The binder covers a patch of helices and adjoining loops on a carrier domain-containing protein from Streptomycetaceae. This surface offers a tyrosine and several aliphatic side chains to pack against, acidic residues alongside them, and exposed backbone available for hydrogen bonds. None of the variants described here has been made or assayed, so all structures and effects on binding are computed.

The target sequence is: MSDVITTLRPLVARVAQRTPDDLTADTRFAGLGSWGSLAAMRLLAAVEQSYGVQLDLRSYMKLETVGELADEIGRRLAAPTAHAG

The binder is a nanobody, and its starting sequence is: EVQLLESGGGEVQPGGSLRLSCAASGFTVSTNVMSWYRQAPGKQREWVSTILADGSTLYAESVKGRFTISRDNAKNTLYLQMSSLRAEDTAVYYCAKRDFEYDPSTGSGGNQLYWGQGTLVTVKP

Predicted complex (target, then binder):
């Protein structure tokens, strides 16, 4: 899901008050100086709105790196909800 | 009410090209996350491409470099330009709008999709 990481970087950078160039797939959220529960929830909201997906909160809170989050977003895009329109 | 109408499918030789269209009504394509999915006979529906509200595009690995998602805001229409078509691209292609709203009547939701009726693409050997 390398394309997802490219679109995800600006969202993470905004929440963490960094430039997108500072972030890679290996970047750990806990290693960002501005990171805490509020930042994590702000990022979750931004991700859900920007990609149109809903993530499981418990699984989300266990993700350690930007790349892991990108992979989860990709899985949600690929496995749509079973709602019949 | 959301309506999506796919068109542009047909028969094509391997290596050929087609452009699919999805005419949308009841919402604005340019402010929504829009996707294409496809379903081959006997297989599960598979994600193909997504365009985000800001215009950024995402592609499944199997179509990257061959397919291009785009939109025309004046026509409220989503497109999929397909090139270098292969037999494995044969499928019914569906335009989809993503919907975030939770549905309390079912107890689930958040990732609901509205689908069109589909347009058939057949790549003949």
């Amino acid at each position: 899901m390398s394309d997802v990481i490219t679109t995800l970087r600006p969202l993470v950078a905004r929440v963490a008050q960094r430039t997108p160039d500072d972030l890679t797939a290996d970047t750990r959220f806990a290693g960002l100086g501005s990171w805490g529960s509020l930042a994590a929830m702000r990022l979750l909201a931004a991700v859900e709105q920007s990609y149109g997906v809903q993530l499981d909160l418990r699984s989300y809170m266990k993700l350690e790196t930007v790349g892991e989050l990108a992979d989860e977003i990709g899985r949600r895009l690929a496995a749509p909800t079973a709602h019949a329109g | 009410e959301v309506q999506l109408l796919e068109s542009g499918g047909g028969e094509v030789q391997p290596g050929g090209s087609l452009r699919l269209s999805c005419a949308a009504s009841g919402f604005t394509v340019s402010t929504n996350v829009m996707s294409w999915y496809r379903q081959a006979p006997g297989k599960q529906r598979e994600w193909v491409s997504t365009i985000l509200a800001d215009g950024s595009t995402l592609y499944a690995e199997s179509v990257k470099g061959r397919f291009t998602i785009s939109r025309d805001n004046a026509k409220n229409t989503l497109y999929l330009q397909m090139s270098s078509l292969r037999a494995e691209d044969t499928a019914v292609y569906y335009c989809a709008k993503r919907d975030f709203e939770y549905d309390p009547s079912t107890g689930s939701g958040g990732n609901q999709l509205y689908w069109g009726q589909g347009t058939l693409v057949t790549v003949k050997p």

Residues are numbered sequentially along each chain, not by an antibody scheme. At the start, binder V33 in CDR1 and L52 and L58 in CDR2 gather around target Y51. Framework residues Y37 and W47 meet the target helix bearing L77, and K64 pairs with target D3. CDR3 reaches target E48, the loop from G52 to Q54, and the tail around P80.

The first step, S108R in CDR3, increases predicted affinity. The serine has no steady contact, whereas the arginine forms a salt bridge with target E48, lies against Q54 and hydrogen-bonds to the backbone of L55. Its length and positive charge probably let it use groups that serine cannot reach. The edit is carried forward.

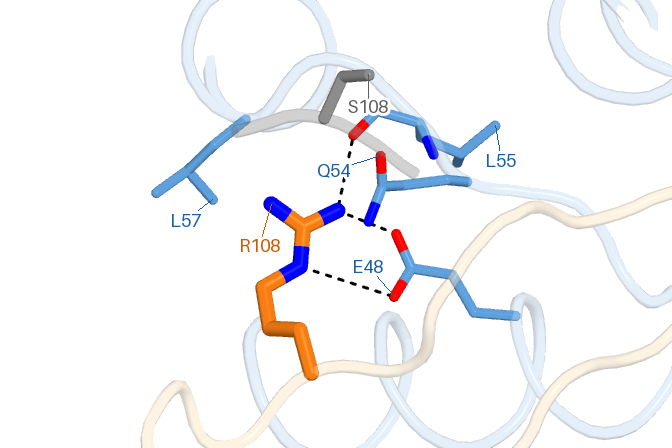
S108R beside target E48, Q54, L55 and L57, with the old side chain in gray, the new one in orange and target residues in blue. In every panel, a dashed line is a polar contact in that particular model; only those that persist from model to model count as bonds in the text.

F100V, also in CDR3, leaves computed binding about the same. The phenylalanine rests against target E48 and Q49, while the smaller valine only grazes E48 and G52. A contact with target H83 passes from binder W115 to Q112. The aromatic ring appears dispensable, but removing it brings no gain, and F100 stays.

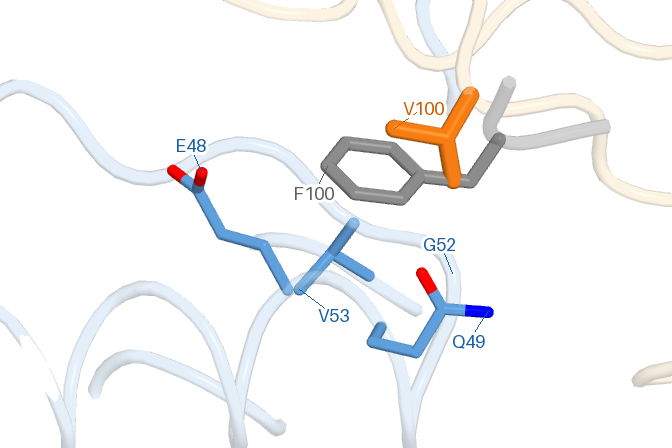
F100V with target E48, Q49, G52 and V53.

Combining R98Y with F100V in CDR3 is predicted to be severely damaging. In the best design so far, R98 hydrogen-bonds to the backbone of target G52 and packs against L77. The variant cannot be placed reliably on the target, so its contacts are unknown. Since F100V alone is tolerated, suspicion falls on R98Y, whose rigid ring would struggle to reproduce arginine's hydrogen bond. Neither edit is kept.

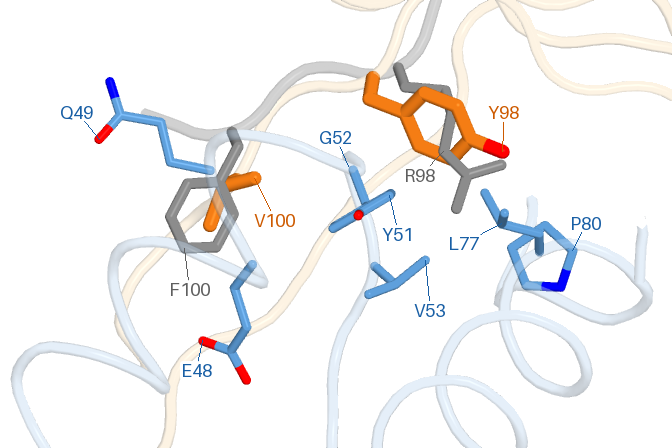
R98Y and F100V among target E48, Y51, G52 and L77.

With L58F in CDR2 and F100P in CDR3, predicted affinity decreases sharply. L58 normally fits against target D3, V4 and Y51, and F100 against E48 and Q49, but no dependable arrangement emerges for this variant. A phenyl ring might crowd the first site, and proline might distort CDR3. Their effects cannot be separated, and both are dropped.

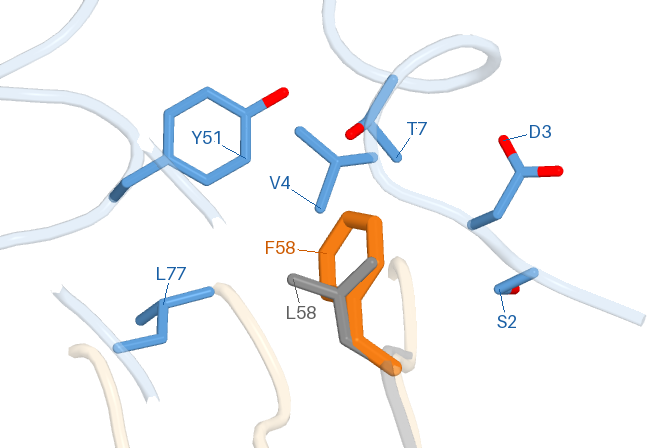
L58F near target D3, V4, T7 and Y51.

R98E on its own is predicted to destabilize the complex greatly and is rejected. No trustworthy binding geometry remains to inspect. Glutamate is shorter than arginine, opposite in charge and unable to donate the hydrogen bond to the backbone of target G52. Together with the tyrosine variant, this suggests that the position needs arginine's combination of reach and hydrogen-bond donors.

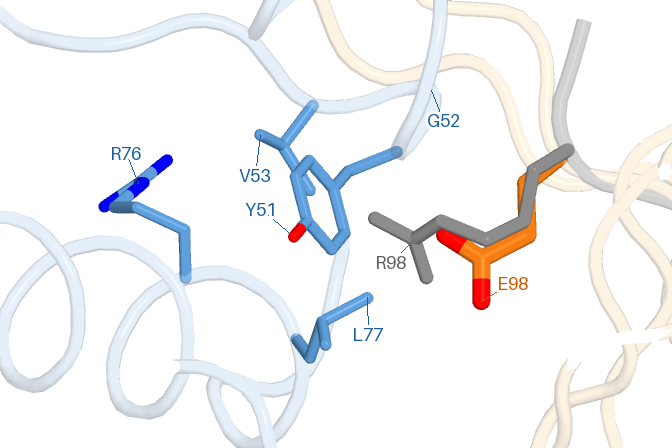
R98E with target Y51, G52, V53, R76 and L77.

L113Y, late in CDR3, is predicted to be tolerated, with no clear benefit. Leucine leans on target T81, and tyrosine on the neighboring P80. Exchanging one contact on the tail for another seems an even trade, and the best design so far retains leucine.

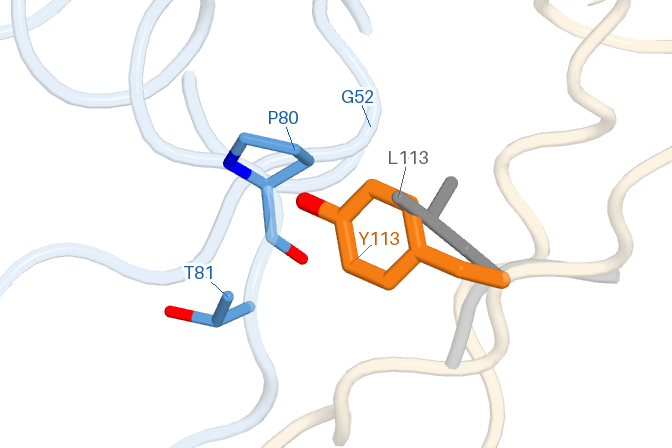
L113Y beside target G52, P80 and T81.

Computed binding hardly moves with T57Q in CDR2. Threonine makes no lasting contact, and the longer glutamine only brushes target D3, which fits a position at the margin of the interface. The edit is set aside.

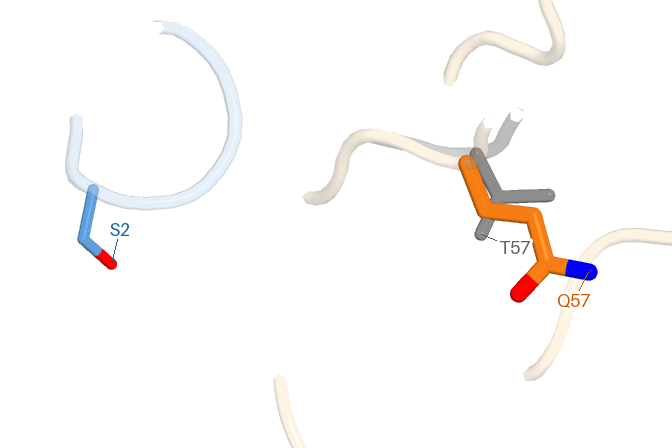
T57Q with target S2.

The next step, R108W, is expected to hurt. Tryptophan gives up the salt bridge to target E48 and the hydrogen bond to L55, keeping only a glancing touch on Q54. Binder W115 also loses target H83. The large ring apparently finds nothing to replace those interactions, so arginine remains.

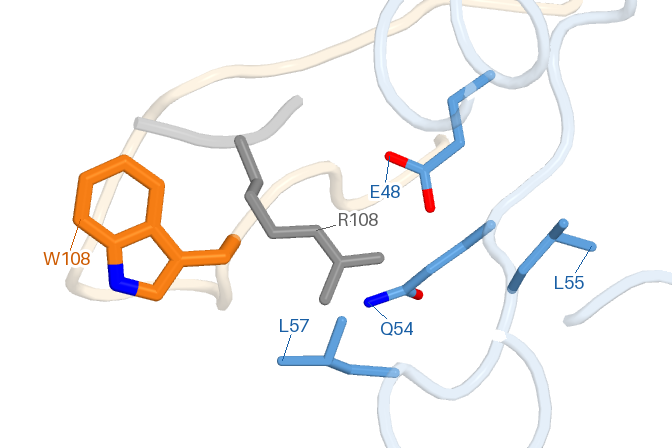
R108W near target E48, Q54, L55 and L57.

S56F in CDR2 sends computed binding far down and is discarded. The serine just reaches target T7, and the phenylalanine variant has no reliable placement. There may be too little room for a bulky ring beside the target's first helix, although no contacts are available to confirm this.

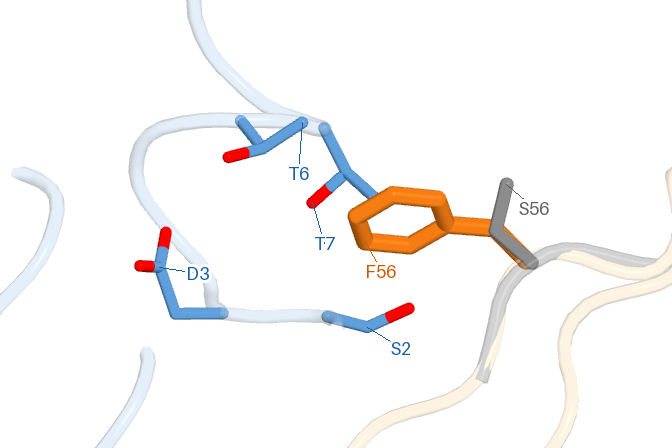
S56F alongside target S2, D3, T6 and T7.

R108V and L113V, made together in CDR3, are predicted to be advantageous. Neither valine holds a steady contact, so the arginine's interactions with target E48, Q54 and L55 disappear, as do the contacts of binder L113 with T81 and W115 with H83. Elsewhere, binder F100 gains packing against target Q54, and N111 gains a hydrogen bond to the backbone of G52. The loop may settle differently, but the contacts do not fully explain the gain, and neither valine can be credited alone. Both join the best design so far.

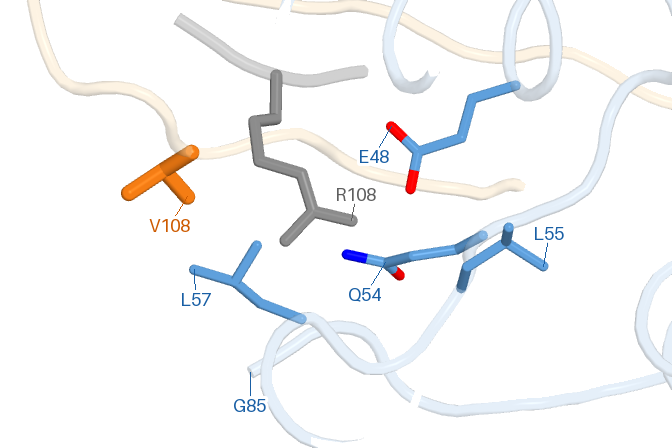
R108V with target E48, Q54, L55 and L57.

N111L in CDR3 increases predicted affinity by a large margin and is carried forward. Asparagine hydrogen-bonds to the backbone of target G52 and lies against V53 and Q54. Leucine simply packs against G52, and binder W115 loses its contact with target P80. These losses do not account for the improvement. One possibility is that a nonpolar side chain covers this loop at less cost than an amide, which must shed water to sit there.

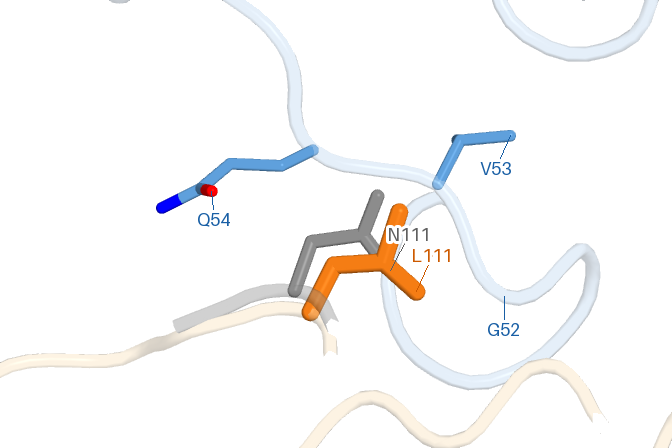
N111L beside target G52, V53 and Q54.

Pairing T57Y in CDR2 with F100K in CDR3 is expected to hurt badly. Position 57 has no steady contact before or after. Lysine preserves the packing against target E48 and Q54 and adds a salt bridge to E48, while binder Y37 and W115 pick up target P80. The added contacts leave the decline unexplained. Partly burying a charge could be costly, but the tyrosine may also be responsible, and neither edit is kept.

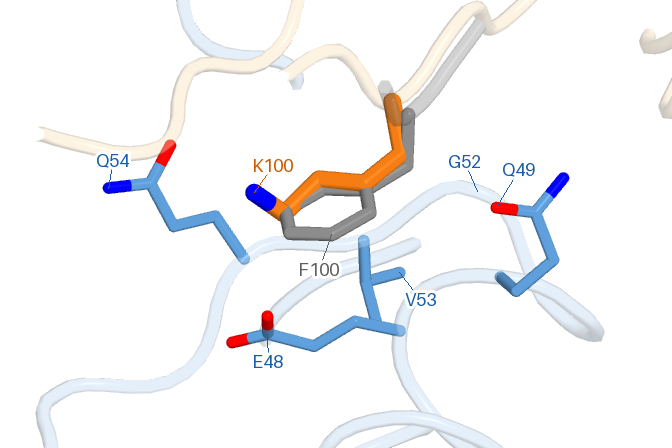
F100K among target E48, Q49, G52, V53 and Q54.

F100V with G110K, both in CDR3, makes little difference to predicted affinity. Valine sits against target E48, G52 and V53, where phenylalanine meets E48 and Q54. The lysine, like the glycine before it, only skims target Q54, and binder L111 gains a backbone hydrogen bond to that residue. Position 100 again appears to accept a smaller hydrophobic group, but the best design so far is unchanged.

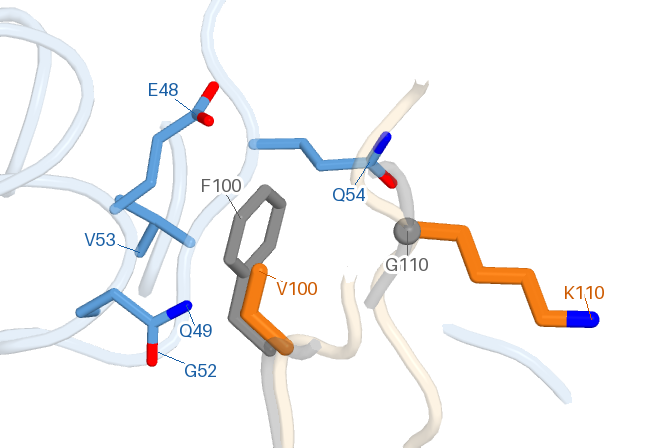
F100V and G110K with target E48, G52, V53 and Q54.

The CDR2 edits S56L and L58H are predicted to destabilize the complex strongly. L56 packs against target T7, which serine scarcely reaches. H58 keeps the contacts with target D3, V4 and Y51 and adds packing and a hydrogen bond to T7. Binder L52 meanwhile loses T7, and Y102 gains a hydrogen bond to target E48. Crowding around T7 or a polar ring in a largely hydrophobic cluster could outweigh these additions, though the pair does not show which. Both are rejected.

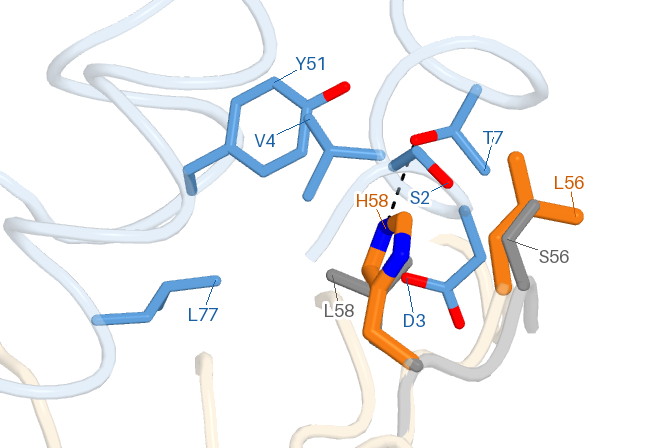
S56L and L58H near target D3, V4, T7 and Y51.

Computed binding goes down steeply with V33K in CDR1 and G110Q in CDR3, and the pair is dropped. Beforehand, V33 presses against target Y51 and G110 lightly touches Q54, but the variant has no credible modelled position. Since position 110 accepts lysine in an earlier step, V33K is the likelier cause, as it puts a long, charged side chain where a compact one meets the tyrosine.

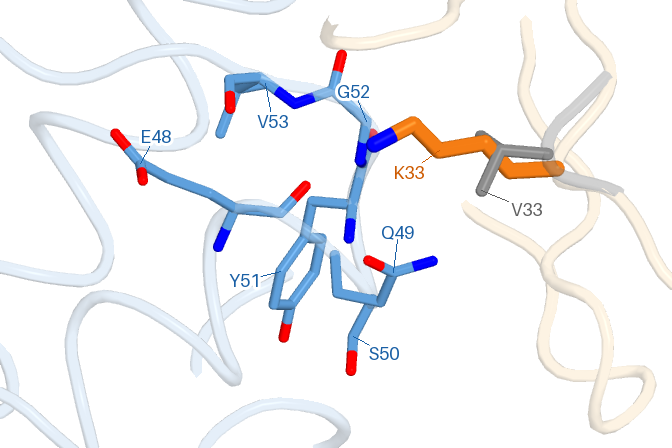
V33K with target E48, Q49, S50, Y51, G52 and V53.

T57R in CDR2 and G110N in CDR3 are predicted to be tolerated without improving the design. Arginine comes just within reach of target D3 but forms no salt bridge, and asparagine has the same faint contact with Q54 as glycine. Both positions seem peripheral, and the edits are not adopted.

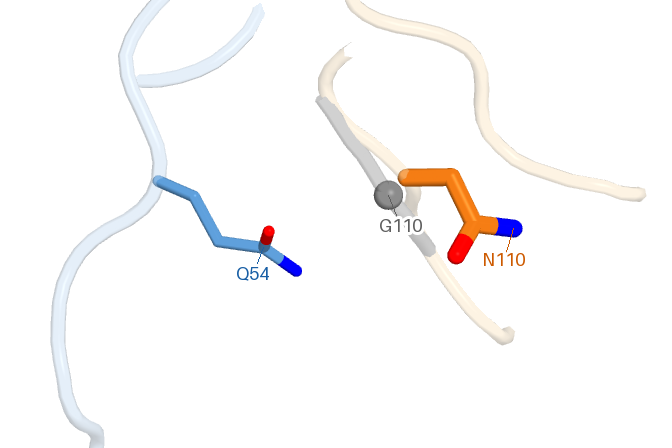
G110N beside target Q54.

The highest-ranked variant carries S108V, N111L and L113V relative to the start. Its predicted binding is far better than that of the starting design, and its interface is modelled with confidence.

Its sequence is: EVQLLESGGGEVQPGGSLRLSCAASGFTVSTNVMSWYRQAPGKQREWVSTILADGSTLYAESVKGRFTISRDNAKNTLYLQMSSLRAEDTAVYYCAKRDFEYDPSTGVGGLQVYWGQGTLVTVKP

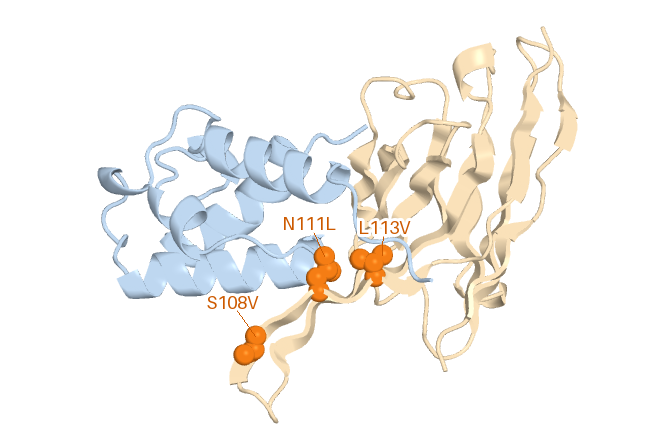
The whole final complex, with the target in pale blue, the binder in pale orange and the side chains that differ from the start as orange spheres.

The predictions favor a binder that surrounds target Y51 with aliphatic side chains, here V33, L52 and L58, and uses R98 to reach the backbone of target G52 and pack against L77. Binder Y37 and W47 also hold target L77, although they, like L52, are never varied. Over the target loop from G52 to Q54, the clearest preference is for leucine over asparagine at binder position 111, with G109 supplying a backbone hydrogen bond nearby. Either phenylalanine or valine suits position 100. Valines at 108 and 113 are favored as a pair despite making no steady contact, while positions 57 and 110 accept several polar residues without benefit.

The predictions argue against replacing R98 or placing a bulky residue at binder position 56. On the weaker evidence of paired edits, they also disfavor lysine at 33, phenylalanine or histidine at 58, and proline or lysine at 100. Extra salt bridges and hydrogen bonds do not reliably raise computed affinity on this surface, so the hydrophobic packing and the arginine's backbone contact are the features to preserve first.